Biochemist: What is the target, and where does the binder sit?

Structural biologist: It is a macro domain-containing protein from Bacillales. The site is an exposed strand edge flanked by helices and a loop. All structures and binding effects here are computed from models, not measured.

Biochemist: These are the sequences, and the binder is a 63-residue minibinder.

Target: MIKHMKGNLLLSDCNIIGHQANCFSTMGSGIAHQIAKMYPIARNSDTNYPAQPRDRLGSCSYAVCKHEMGEGRIAVFNLYGQYDYGRENKTYTNYQGLRSALNKMMQFVQLLEEREVIPNPKIGLPYRIGAGLARGQWTIIESMIKEVSDFHGRTIYLYEL

Starting binder: MKKYEYYIVIFKFDGKYQVAVEFYNPKKDDAFGVLVYGDLTEEEAKEKAEEAEEKFKEFLEKL

How do they meet?

Structural biologist: In the binder's third strand, Ala31, Gly33 and Leu35 form backbone hydrogen bonds with target Val64, Tyr62 and Cys60. Its first strand lies against the target helix bearing Gln107. Each variant is compared with the parent, the best design so far.

Biochemist: What does Val34Phe do in that third strand?

Structural biologist: It ranks better and becomes the parent. Phenylalanine keeps valine's contacts with target Tyr49, Pro50 and Ser61 and also reaches Asn48, probably covering this patch more fully. Binder Gly33 gains a backbone hydrogen bond to target Ser45.

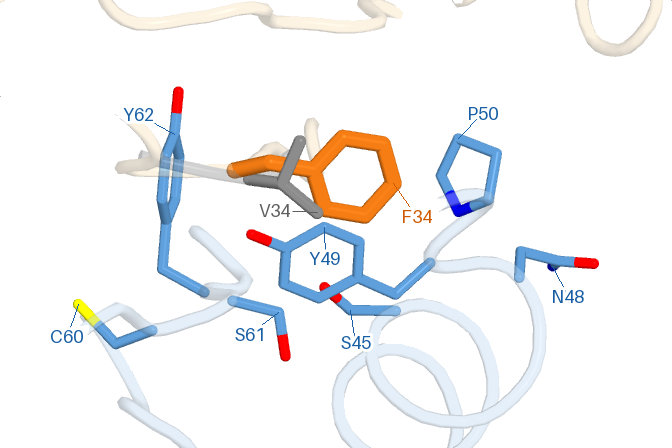
Val34Phe near target Asn48, Tyr49, Pro50 and Ser61, with the old side chain gray, the new one orange and target residues blue. In every panel, a dashed line is a polar contact in that particular model; only those that persist from model to model count as bonds in the text.

Biochemist: And Leu35Ser next door?

Structural biologist: Predicted affinity is lower. The backbone bond survives, but serine gives up leucine's packing against target Cys60, Tyr62, Phe77, Lys104 and Phe108. A small polar group seems a poor match for this largely hydrophobic pocket.

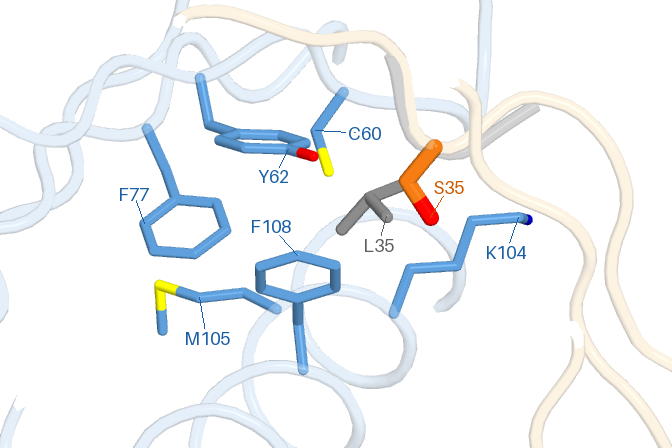
Leu35Ser with target Cys60, Tyr62, Phe77, Lys104 and Phe108.

Biochemist: What about Asp30Lys with Phe56Asn?

Structural biologist: The pair ranks worse. Binder residue 30 still touches target Ile41 but leaves Cys65, while residue 56, in the binder's helix, loses target Pro50. Either loss could be responsible.

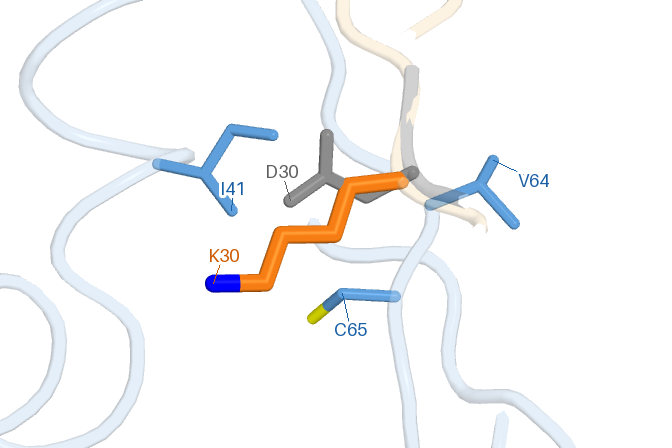
Asp30Lys beside target Ile41, Val64 and Cys65.

Biochemist: How do Phe11Trp and Asp14Lys fare together?

Structural biologist: This variant is predicted to bind more tightly, and both mutations carry forward. Tryptophan retains the first strand's packing on target Gln107, Phe108 and Leu111, and its ring NH allows a hydrogen bond to Gln107's backbone. In the binder's loop, lysine packs against target Phe151 and bonds to its backbone, where aspartate only grazed it. Binder Asp39 also gains a bond to Gln107. Neither mutation can take sole credit.

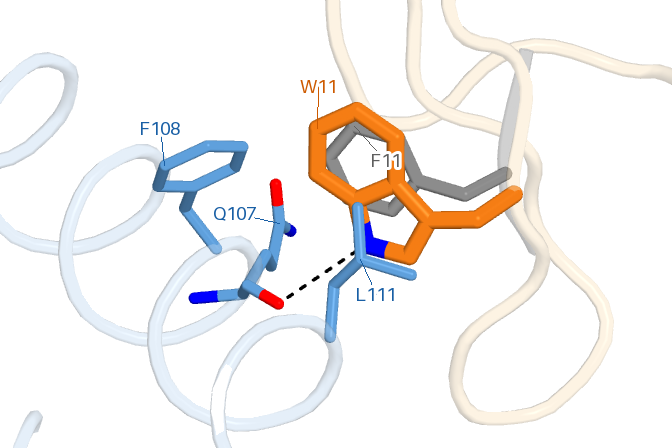
Phe11Trp with target Gln107, Phe108 and Leu111.

Biochemist: And Phe32Trp with Phe59Leu?

Structural biologist: The ranking is about level, so the parent stays. Tryptophan extends from target Ser45 to Ile41, Asn48 and Ala63, while leucine in the binder's helix keeps target Asn48 and Pro50. Losing binder Gly33's bond to Ser45 may offset the added packing.

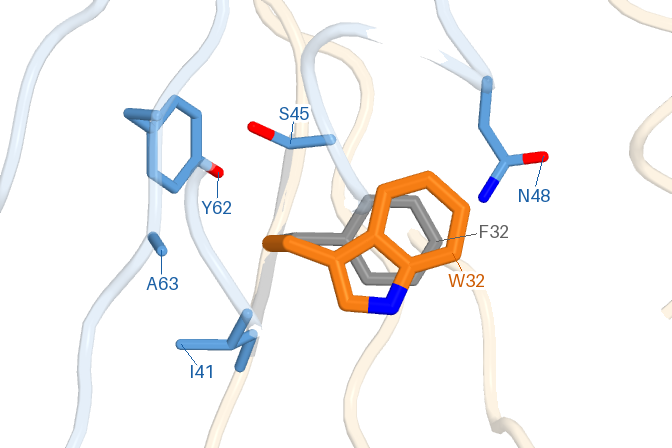
Phe32Trp among target Ile41, Ser45, Asn48 and Ala63.

Biochemist: What happens with Gln18Tyr in the second strand?

Structural biologist: The predicted effect is negative. Tyrosine still touches target Gln107, but both binder residue 18 and Asp39 lose their hydrogen bonds to it. The ring may disturb this polar cluster.

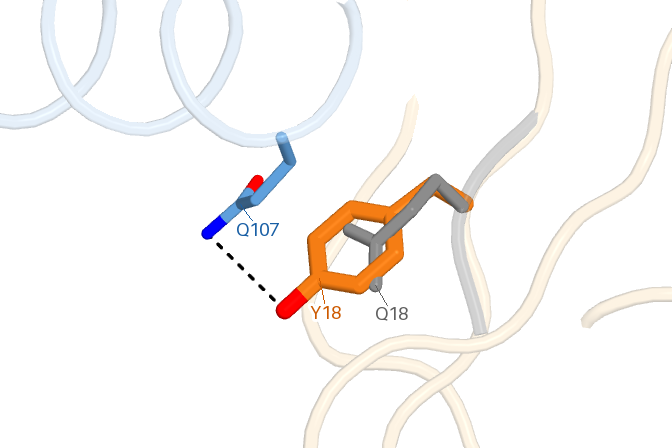
Gln18Tyr beside target Gln107.

Biochemist: And Glu22Leu, further along?

Structural biologist: It is predicted to be harmless, though the parent stays. Leucine packs on target Tyr62 without glutamate's hydrogen bond. Compensation may come from binder Val21, whose backbone now bonds to Tyr62, and from Val9 and Ala20, which reach target Leu111 and Phe108.

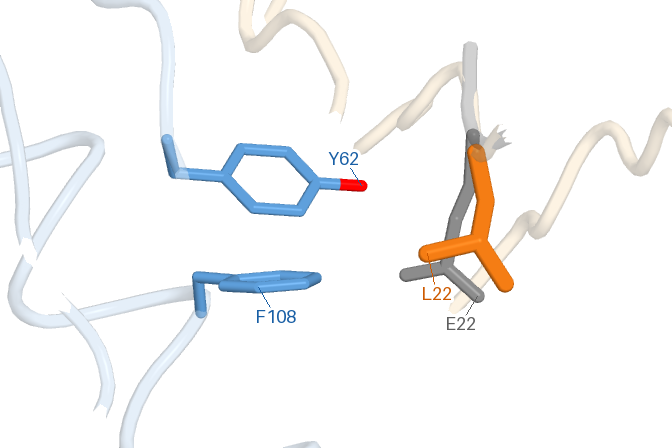
Glu22Leu near target Tyr62 and Phe108.

Biochemist: What does Gly33Val do?

Structural biologist: It ranks far worse. Valine keeps the backbone pairing with target Tyr62 and adds packing on Tyr62 and Phe108, but the bond to Ser45 goes. Binder Trp11, Lys14 and Glu22 lose hydrogen bonds too, although Glu22 gains a salt bridge to target Arg115. A branched side chain here probably shifts how the whole binder sits.

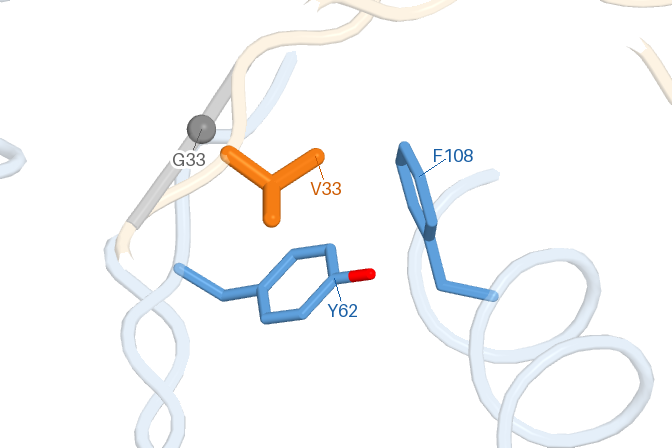
Gly33Val against target Tyr62 and Phe108.

Biochemist: How about Tyr37Lys?

Structural biologist: Binding is predicted to be weaker. The binder's tyrosine only brushes target Lys104, and lysine makes no lasting contact, so direct packing explains little. The cost may be indirect, since binder Gln18 and Gly33 lose their bonds to target Gln107 and Ser45.

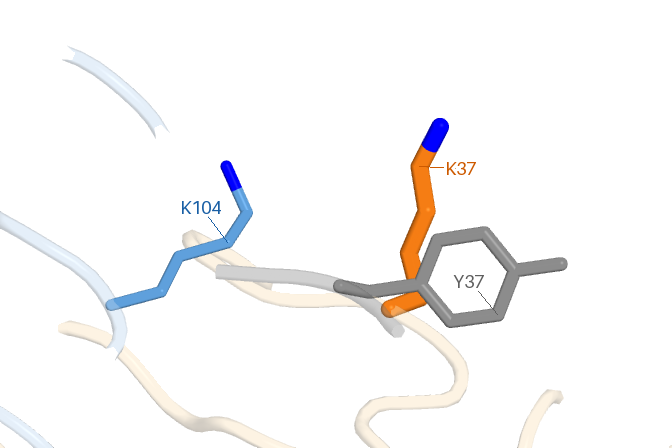
Tyr37Lys near target Lys104.

Biochemist: And Pro26Lys?

Structural biologist: Predicted affinity is essentially unchanged, and the mutation is not kept. Neither residue in this binder loop consistently touches the target.

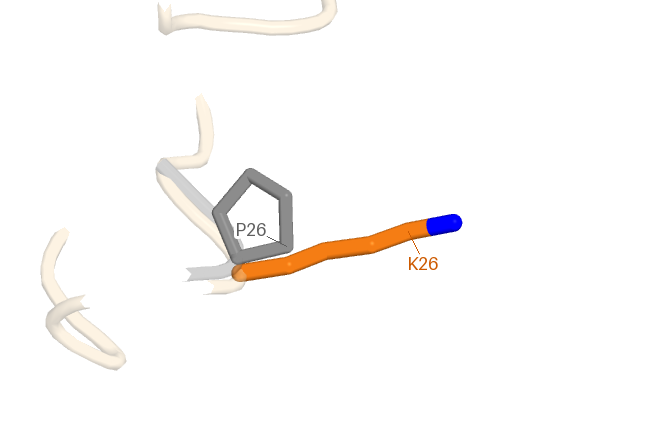
Pro26Lys, with no target residue close enough to draw.

Biochemist: What if Phe32Trp is paired with Tyr24Arg?

Structural biologist: That combination is predicted to be harmful. Tryptophan makes the same contacts as before, and binder Gly33 again loses its bond to target Ser45. Arginine replaces a second-strand tyrosine that had no stable contact and brings positive charge close to target Arg115. Repulsion is plausible, given the earlier neutral result with Phe32Trp, but neither mutation appears alone.

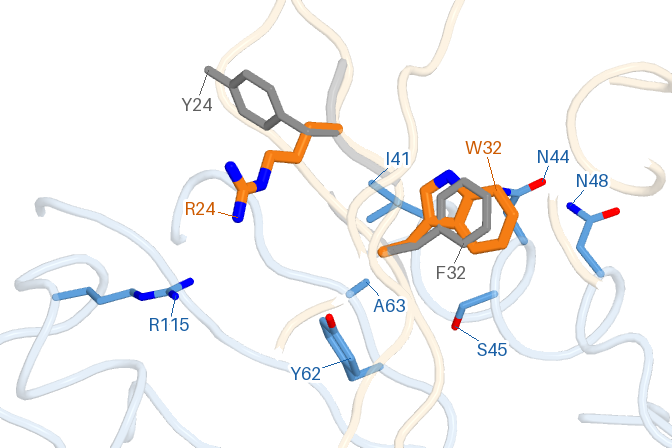
Phe32Trp and Tyr24Arg with target Ile41, Ser45, Asn48, Ala63 and Arg115.

Biochemist: What does Phe13Tyr do in the first strand?

Structural biologist: Predicted affinity is higher, making this the new parent. The ring still packs on target Gln107, Gln110 and His152, and the added hydroxyl allows a hydrogen bond to His152. That apparently outweighs the bonds lost from binder Lys12 to Gln110 and from Gln18 to Gln107.

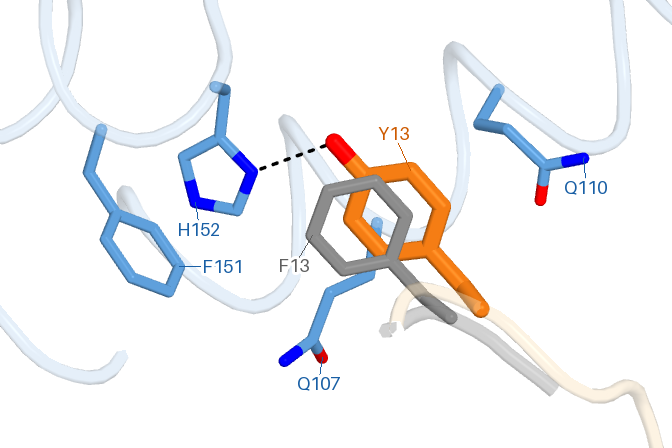
Phe13Tyr with target Gln107, Gln110 and His152.

Biochemist: How does Gln18Tyr fare on this parent?

Structural biologist: It ranks worse again. Binder Gln18 now only packs on target Gln107, so losing its own hydrogen bond cannot be the reason. In both variants binder Asp39 loses its bond to Gln107, suggesting that the ring disrupts its neighbours. Here binder Lys14 also loses its bond to target Phe151.

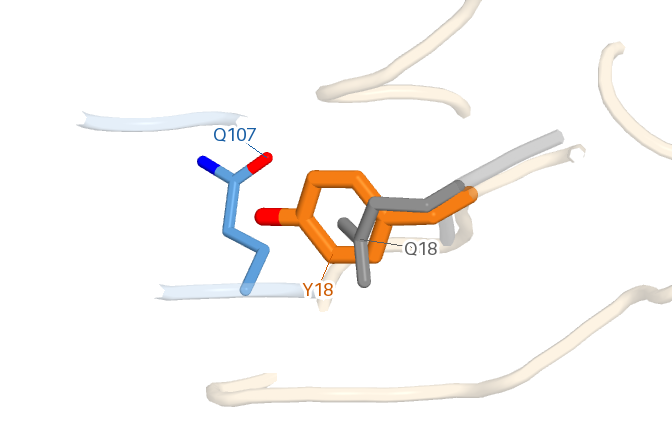
Gln18Tyr next to target Gln107.

Biochemist: And Phe32His with Phe34Thr?

Structural biologist: The variant is predicted to bind more weakly. Histidine keeps target Ser45 and adds Ile41, but threonine holds only Tyr49, giving up Asn48, Pro50 and Ser61. Binder Lys14 and Gly33 each lose a hydrogen bond. The smaller residue at 34 is a likely cause, consistent with Val34Phe, though histidine may contribute.

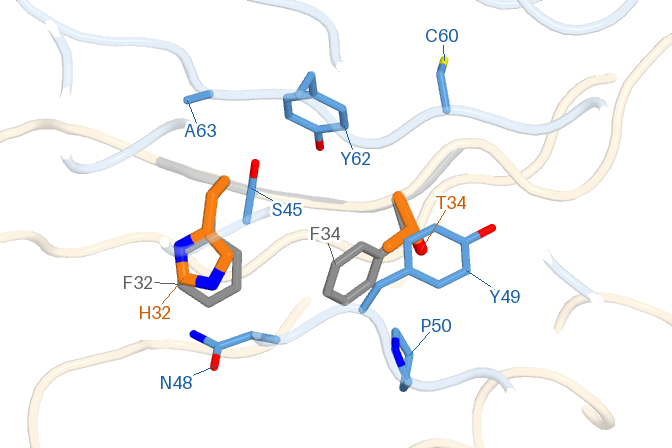
Phe32His and Phe34Thr with target Ser45, Asn48, Tyr49 and Pro50.

Biochemist: What about Phe56Tyr?

Structural biologist: The predicted effect is neutral, so phenylalanine stays. The ring remains on target Pro50 and trades Tyr49 for Ala51, with no new hydrogen bond from its hydroxyl.

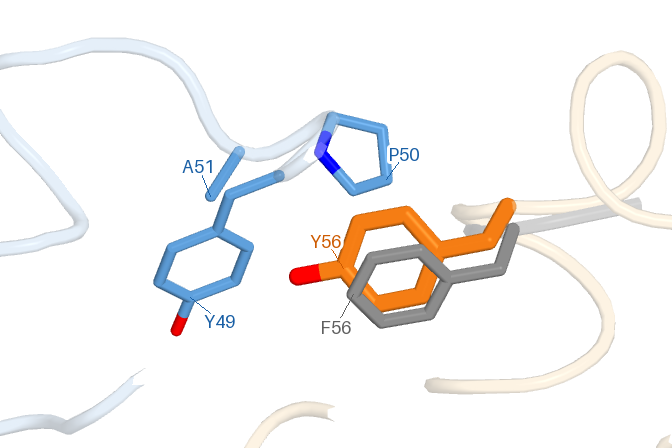
Phe56Tyr beside target Tyr49, Pro50 and Ala51.

Biochemist: And Asp30Glu?

Structural biologist: It ranks about the same and is not carried forward. The longer side chain keeps the same charge and the same packing on target Ile41 and Cys65.

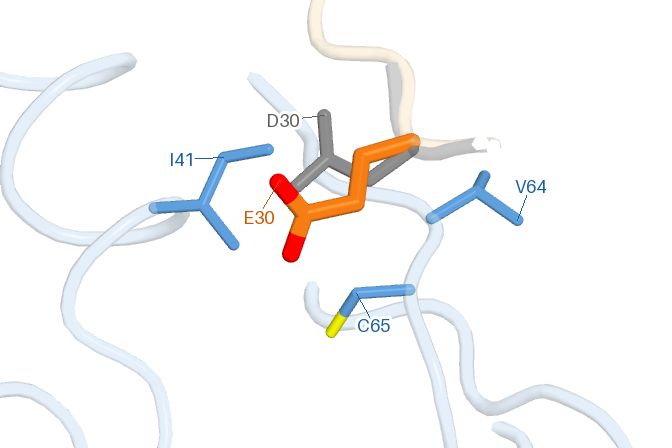
Asp30Glu with target Ile41, Val64 and Cys65.

Biochemist: Which design is best overall?

Structural biologist: The one carrying Phe11Trp, Phe13Tyr, Asp14Lys and Val34Phe. It ranks far better than the start, and its interface is confidently predicted.

Final binder: MKKYEYYIVIWKYKGKYQVAVEFYNPKKDDAFGFLVYGDLTEEEAKEKAEEAEEKFKEFLEKL

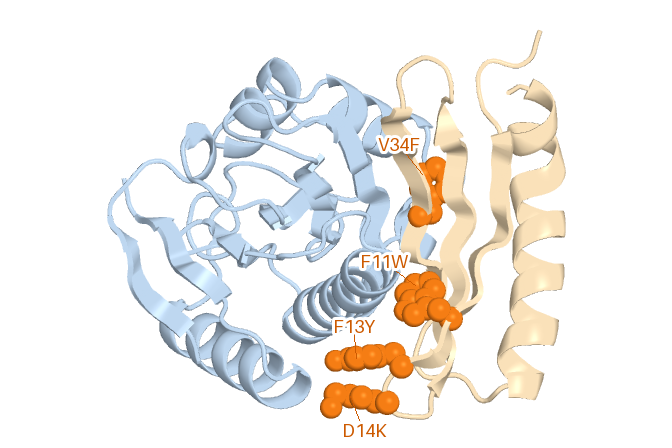
The final complex, with the target pale blue, the binder pale orange and side chains that differ from the start as orange spheres.

Biochemist: So what does this target want from a binder?

Structural biologist: The predictions favor a strand paired with target Cys60, Tyr62 and Val64. Along it, they favor glycine at binder position 33, a large aromatic at 34 against target Tyr49 and Pro50, and hydrophobic leucine at 35 near target Phe77 and Phe108. Against the target's helices, they favor aromatics that also hydrogen-bond: Tyr13, and Trp11 in combination with Lys14. Binder positions 22, 26, 30 and 56 tolerate the single substitutions described. The predictions argue against valine at 33, small polar residues at 35 and probably 34, tyrosine at 18, lysine at 37 and, tentatively, positive charge near target Arg115.